The target is an M67 family peptidase from a Nitrososphaeria archaeon.

Target sequence: MLKIEIRKEHLEEIIKHCSEVYPEECCGLLVGKRCGEKIVVEDFKSTANVFEGDRRFRYTIDPKEYLEVDRIASEKGLEIVGAFHSHTFYGVNPSLKDLELAIPTYVYLIISFLGIHVNFKAWMINEHLKSFSEVVIETV

Starting nanobody, numbered sequentially along the chain: EVQLQASGGGLVQAGGSLRLSCAASRSSGEFLISGWYRQAPGKQRELVASIFRSGYTDYPDSVKGRFAISRDNAENTVYLQMNSLKPEDTAVYYCNTLASGLRQFWGQGTQVTVSS

This is the structural model for those sequences.
Amino acid sequence: MLKIEIRKEHLEEIIKHCSEVYPEECCGLLVGKRCGEKIVVEDFKSTANVFEGDRRFRYTIDPKEYLEVDRIASEKGLEIVGAFHSHTFYGVNPSLKDLELAIPTYVYLIISFLGIHVNFKAWMINEHLKSFSEVVIETV
Amino acid sequence: EVQLQASGGGLVQAGGSLRLSCAASRSSGEFLISGWYRQAPGKQRELVASIFRSGYTDYPDSVKGRFAISRDNAENTVYLQMNSLKPEDTAVYYCNTLASGLRQFWGQGTQVTVSS
């Protein structure tokens, strides 16, 4: 069963970043290693949401930041293992657009501020079912 | 242990104003989201103001234009300014803050009574 391991302090910083840009969706990249059925998140990068439409409902990670993060990760023997974004007015379930744009090897961490409460879940696409499966989050 | 201390309630005549405050008794870290709720006898608790770290504020129609939430990060205190008070605003008011470390804190309630 696939799991994601993430440090508590990183998760807290991600949520803080998302609260700083509310009501726009936040986004960013997860950096780490793949260890069998576990993804170990060792770092993250909060990135600008450069979606040209209403950023309260969609996000786009800045391609320049993506390339920079990829280069830095490679220099450290790491890789981009996933992404995060927030939902401002709905829950932690991925949208149809999230499914359409999902990269099969990435884990997706979704943070929700629905009802001004903070919830989060992790997801990975199941290519056979064309749907997301929940990934267990282990906080260290 | 961090607790929030709410104050500023009391008895006021209709049309009057009150300012509620809610301060952490010890350092609670940086706030992420703060809100004020109220509950009148026999009614469900309702959110009447919220403020995010971004500065974004929101209010239900019942209080929009009359209530204003603000936060003083230096004093680690959230405020609710209530103007043009009506008897229907009578309730116990509670503050809530989600802080860094993802800890959520509730204040003790403070009674607001608006007389005709």

All structures and binding effects here are a model's predictions, presumably reasonable but not measured.

## Mutant 1: position 53

Problem: The binder's Arg53, in CDR2, forms a salt bridge with the target's Glu20 and rests against Ser19 and the like-charged Lys16. What does lysine in its place do?

Solution: The change is predicted to be tolerated, with no gain, so the starting design remains the parent. Lysine still touches the target's Ser19 and Glu20. Losing the salt bridge may be offset by escaping repulsion from Lys16.

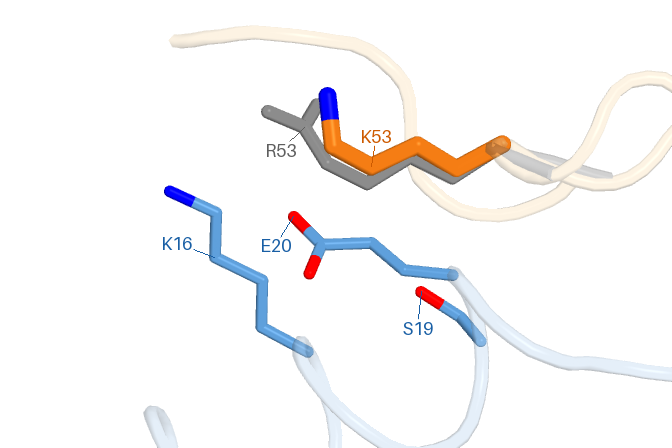
Lysine in place of Arg53 near the target's Lys16, Ser19 and Glu20, with the old side chain gray, the new one orange and target residues blue. Throughout, dashed lines are the polar contacts of just the one model drawn; only those that persist from model to model count as bonds in the text.

## Mutant 2: positions 54 and 56

Problem: In the binder's CDR2, Ser54 hydrogen-bonds to the target's backbone at Ser19 and Tyr22, while Tyr56 lies against the target's Tyr22 and Pro23. How do isoleucine in place of Ser54 and tryptophan in place of Tyr56 fare?

Solution: The mutant ranks far worse, with no reliably modelled complex. Isoleucine has no hydrogen-bonding side chain and tryptophan may crowd the target's loop, but either could be responsible.

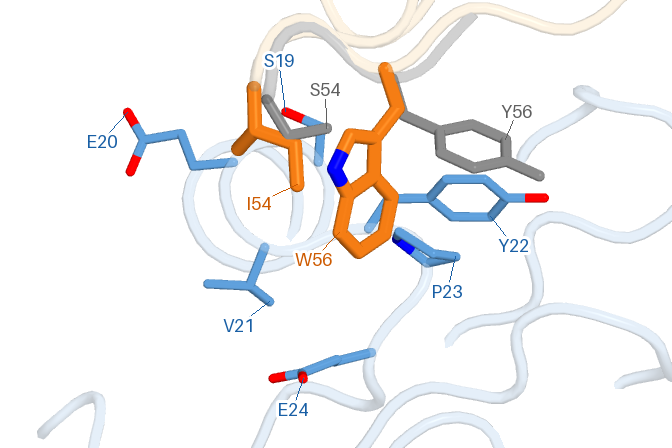
Isoleucine 54 and tryptophan 56, overlaid on the parent's pose, beside target residues Ser19 to Glu24.

## Mutant 3: positions 32 and 33

Problem: In the binder's CDR1, Leu32 touches the target's Lys16, and Ile33 touches its Phe113 and Ile116. What follows from tyrosine in place of Leu32 and leucine in place of Ile33?

Solution: Binding is predicted to be much weaker, and the binder's placement becomes uncertain. Both residues stay largely hydrophobic, so shape may be the difficulty.

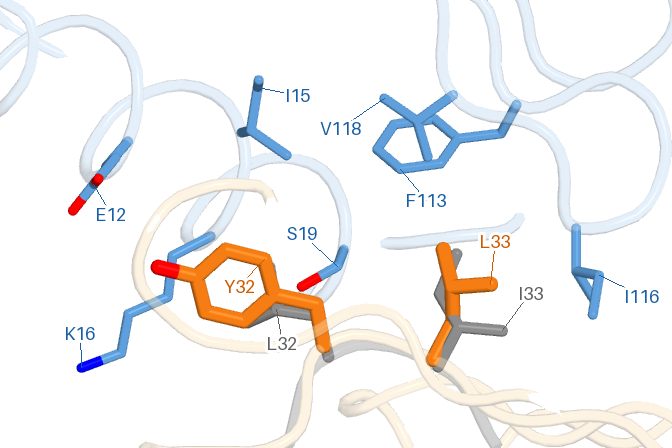
Tyrosine 32 and leucine 33 with target residues including Lys16, Phe113 and Ile116.

## Mutant 4: positions 58 and 101

Problem: The binder's Asp58 (CDR2) has no steady target contact, and its Gly101 (CDR3) only grazes the target's Lys8 and Glu12. What about asparagine in place of Asp58 and lysine in place of Gly101?

Solution: The pair is expected to enhance affinity and becomes the parent. Asn58 brushes the target's Tyr22, and Lys101 its Glu12. The target's Ile116 gains contact with the binder's Asn96 while losing packing from Leu47, Ser50 and Phe52. Added positive charge may suit the target's glutamates, though neither change is tested alone.

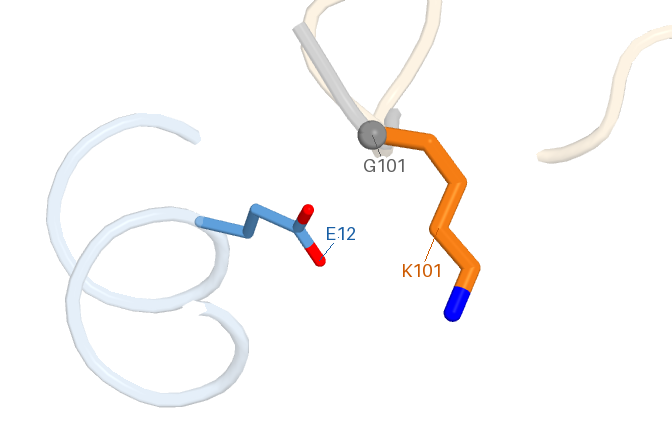
Lysine in place of Gly101 near the target's Glu12.

## Mutant 5: position 100

Problem: The binder's Ser100, in CDR3, just reaches the target's Glu12. Does alanine in its place matter?

Solution: The mutant ranks about the same and is not kept. Alanine makes no steady contact, suggesting that the hydroxyl contributes little.

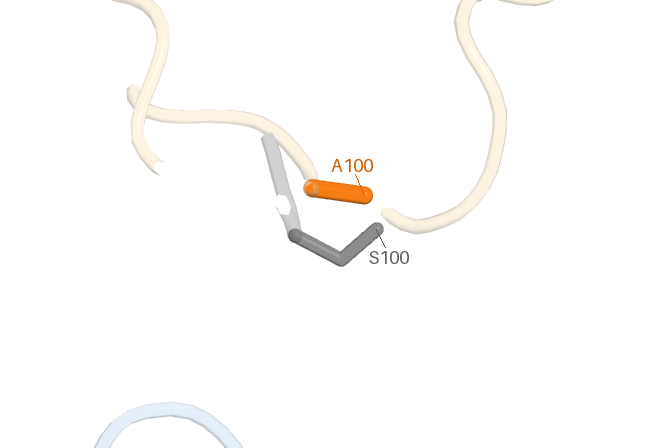
Alanine in place of Ser100, with no target residue close enough to draw.

## Mutant 6: position 30

Problem: The binder's Glu30, in CDR1, forms a salt bridge with the target's Lys16. What happens with glutamine in its place?

Solution: Predicted affinity holds level, and the parent stays. Glutamine hydrogen-bonds to the same lysine and lies against it, so the charge appears dispensable.

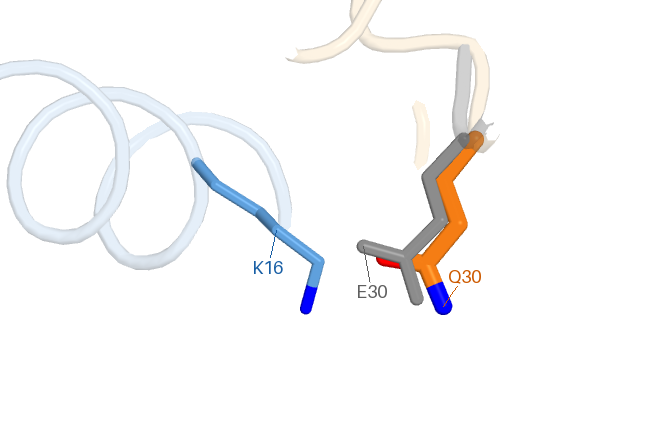
Glutamine in place of Glu30 beside the target's Lys16.

## Mutant 7: positions 30, 53 and 54

Problem: The binder's Glu30 and Arg53 pair with the target's Lys16 and Glu20, and its Ser54 bonds to the target's backbone. How does a mutant fare with histidine in place of Glu30, threonine in place of Arg53 and arginine in place of Ser54?

Solution: It is predicted to bind more weakly. His30 and Thr53 make no steady contact, and Arg54 merely leans on the target's Glu20. Losing the salt bridges and hydrogen bonds together probably explains the cost.

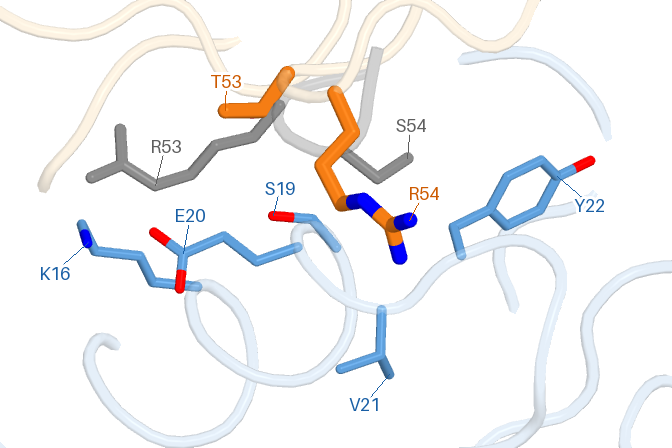
Threonine 53 and arginine 54 near the target's Lys16 and Ser19 to Tyr22.

## Mutant 8: position 33

Problem: The binder's Ile33 sits against the target's Phe113 and Ile116. What does leucine in its place do alone?

Solution: The change is expected to reduce affinity. Leucine keeps the target's Ile116 but loses Phe113, suggesting that isoleucine's branching fits this hydrophobic patch better.

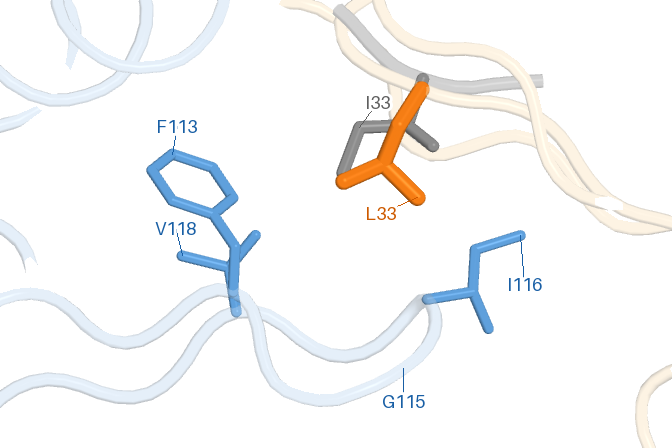
Leucine in place of Ile33 near the target's Phe113, Gly115, Ile116 and Val118.

## Mutant 9: position 54

Problem: The binder's Ser54 touches the target's Glu20 and bonds to the backbone of Ser19 and Tyr22. What comes of histidine in its place?

Solution: The ranking hardly moves, and serine stays. Histidine keeps the bond to the target's Tyr22 and packs against it, but drops the bond to Ser19. Elsewhere, the binder's Arg53 loses some packing, its Phe52 reaches the target's Ser19, and its Gln104 bonds to the target's His117. Gains and losses may cancel.

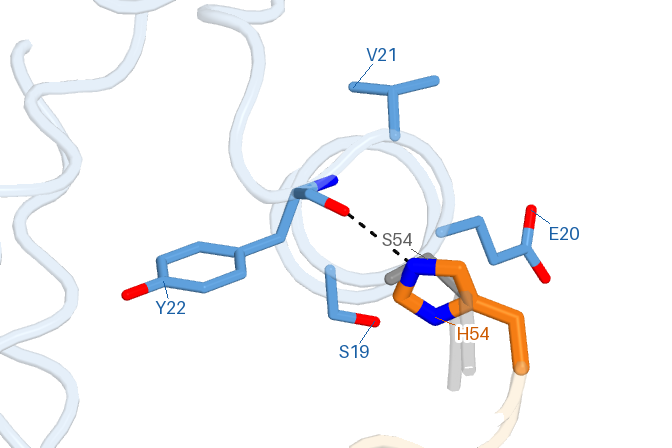
Histidine in place of Ser54 beside target residues Ser19 to Tyr22.

## Mutant 10: positions 32, 50 and 96

Problem: The binder's Leu32 touches the target's Lys16, while its Ser50 (CDR2) grazes the target's Ile116 and its Asn96 (CDR3) packs there. What about histidine in place of Leu32, asparagine in place of Ser50 and glutamine in place of Asn96?

Solution: Together they are predicted to be very damaging, leaving no dependable pose. Polar groups may suit these packing sites poorly, but no single change can be blamed.

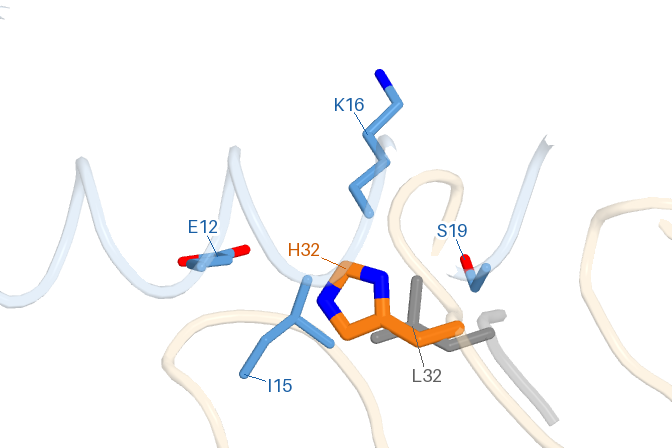
Histidine in place of Leu32 near the target's Glu12, Ile15, Lys16 and Ser19.

## Mutant 11: position 29

Problem: The binder's Gly29, in CDR1, has no steady target contact. What does glutamate in its place do?

Solution: This mutant ranks better and becomes the parent. Glu29 also stays clear of the target, though the binder's Gln104 now hydrogen-bonds to the target's His117. That bond brings no net gain in mutant 9, so the contacts leave the improvement unexplained.

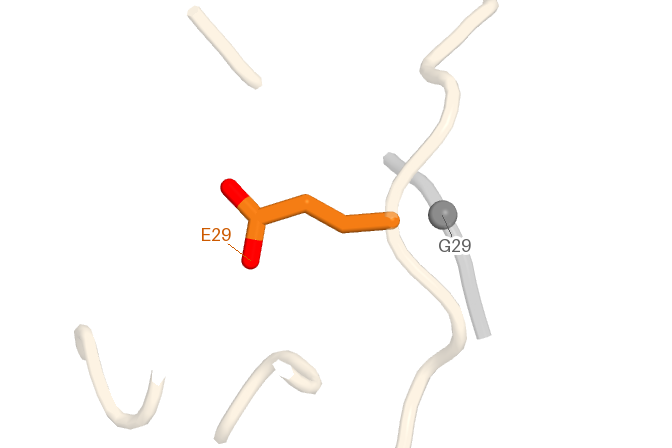
Glutamate in place of Gly29, with no target residue close enough to draw.

## Mutant 12: positions 33 and 52

Problem: The binder's Ile33 touches the target's Phe113 and Ile116, and its Phe52 (CDR2) covers the target's Ser19, Tyr22 and Phe113. How do valine in place of Ile33 and lysine in place of Phe52 fare?

Solution: Expected affinity falls sharply, and no convincing complex emerges. Shortening one side chain and replacing a ring with a charge plausibly undermines the hydrophobic packing.

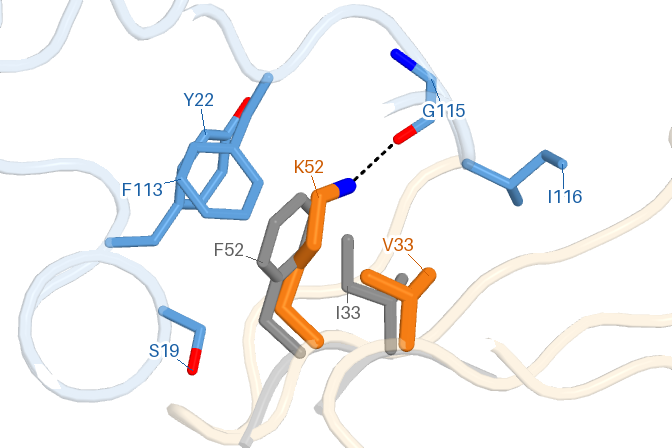
Valine 33 and lysine 52 with target residues including Tyr22, Phe113 and Ile116.

## Mutant 13: positions 28, 96 and 100

Problem: The binder's Ser28 (CDR1) has no steady contact, its Asn96 touches the target's Ile116, and its Ser100 grazes the target's Glu12. What follows from leucine in place of Ser28, lysine in place of Asn96 and alanine in place of Ser100?

Solution: The combination is predicted to bind more tightly and becomes the parent. Leu28 stays off the target, and Ala100 still grazes Glu12. The binder's Lys96 and framework Tyr37 hydrogen-bond to the backbone of the target's Ile116, where the binder's Leu47 and Ser50 pack again. This firmer grip may outweigh the binder's Glu30 and Ile33 losing the target's Lys16 and Phe113, respectively. Lysine's share is not isolated.

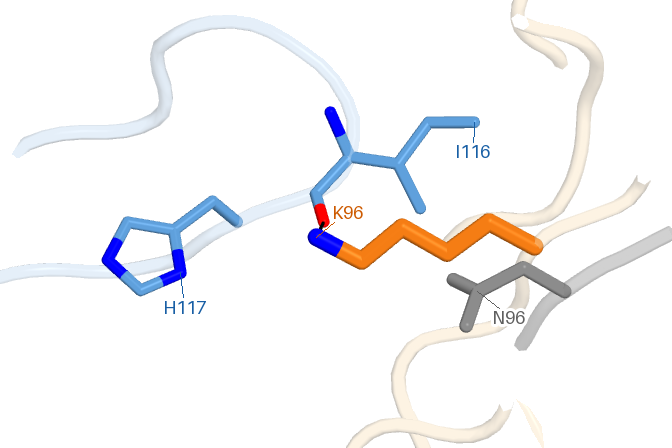
Lysine in place of Asn96 beside the target's Ile116 and His117.

## Mutant 14: position 98

Problem: The binder's Leu98, in CDR3, rests on the target's Val118. What does threonine in its place do?

Solution: The change is predicted to be severely damaging. Threonine makes no steady contact, and the binder's Tyr37 and Lys96 lose their bonds to the target's Ile116, although its Phe52 and Arg53 gain packing. Leucine's hydrophobic reach probably anchors this region.

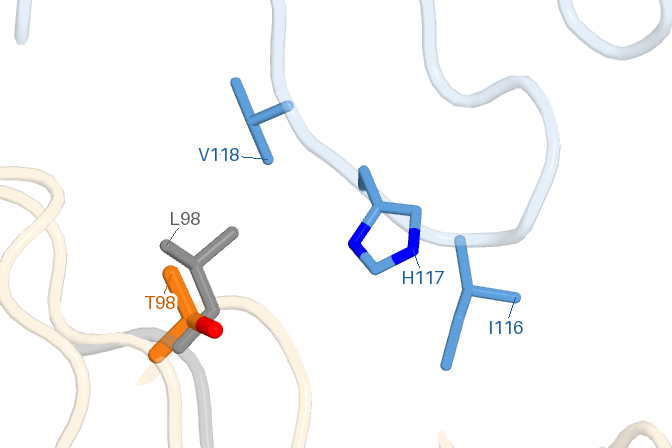
Threonine in place of Leu98 near the target's Ile116, His117 and Val118.

## Mutant 15: positions 33 and 104

Problem: The binder's Ile33 touches the target's Ile116, and its Gln104 (CDR3) hydrogen-bonds to the target's His117. What about methionine in place of Ile33 and leucine in place of Gln104?

Solution: The mutant ranks much worse. Methionine still meets the target's Ile116, but leucine only skims Ile116 and His117, and new contacts from the binder's Arg53 and Ser54 do not compensate. The lost hydrogen bond, methionine's different shape, or both may be responsible.

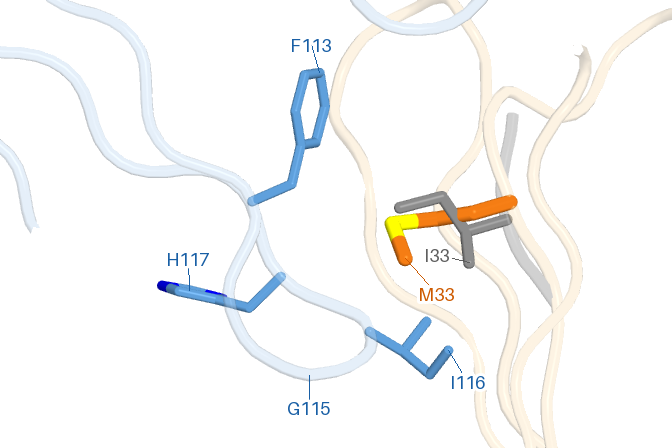
Methionine in place of Ile33 near the target's Phe113, Gly115, Ile116 and His117.

## Mutant 16: positions 52 and 98

Problem: The binder's Phe52 covers the target's Ser19, Tyr22 and Phe113, and its Leu98 touches the target's Val118. How do leucine in place of Phe52 and histidine in place of Leu98 fare?

Solution: Far weaker binding is predicted, with no trustworthy pose. Lost aromatic packing and a polar ring facing valine could each contribute.

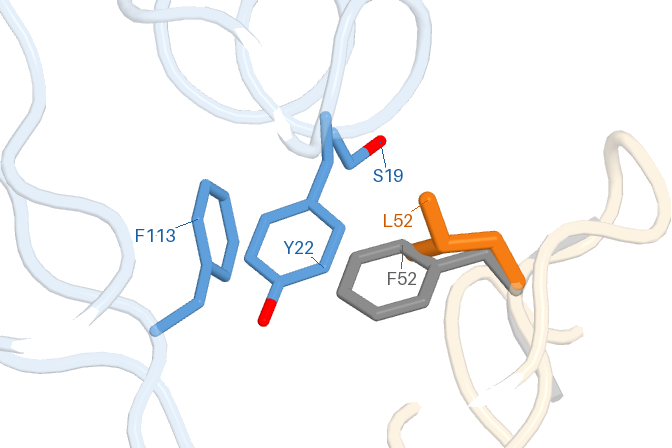
Leucine in place of Phe52, overlaid on the parent's pose, near the target's Ser19, Tyr22 and Phe113.

## What the predictions favor

Mutant 13 is the best overall, ranking far above the start with a confidently modelled interface. It carries Leu28, Glu29, Asn58, Lys96, Ala100 and Lys101.

Final sequence: EVQLQASGGGLVQAGGSLRLSCAASRSLEEFLISGWYRQAPGKQRELVASIFRSGYTNYPDSVKGRFAISRDNAENTVYLQMNSLKPEDTAVYYCKTLAAKLRQFWGQGTQVTVSS

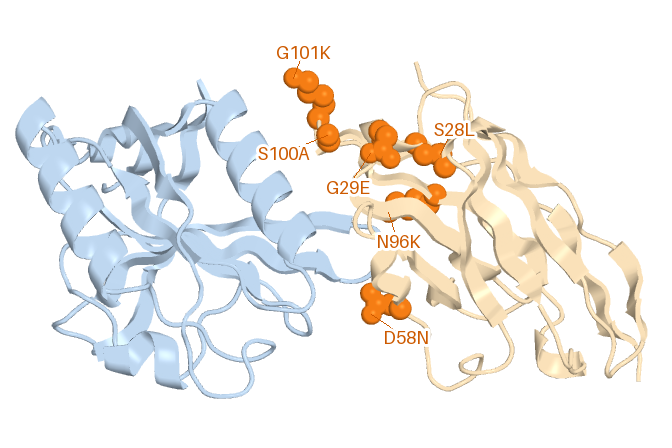
The final complex, with the target pale blue, the binder pale orange and side chains that differ from the start as orange spheres.

The predictions favor closely fitted hydrophobic side chains on the binder. Leu98 on the target's Val118 and Ile33 on its Ile116 have the clearest support. The binder's aromatic Phe52 and Tyr56 cover the target's Phe113, Tyr22 and Pro23, while its Leu32 and Leu102 lie along the target's helix, though none of these is tested alone.

Polar partners complete the modelled interface. The binder's Tyr37 and Lys96 hydrogen-bond to the backbone of the target's Ile116, its Gln104 to His117, and its Asn58 to Tyr22. Its positive Lys101 and Arg53 pair with the target's Glu12 and Glu20.

Binder positions 30, 53, 54 and 100 each appear to accept a suitable single change. The predictions argue against a small polar residue at 98, reshaping Ile33, and removing several polar contacts at once. Every combination that replaces Leu32 or Phe52 also ranks far worse.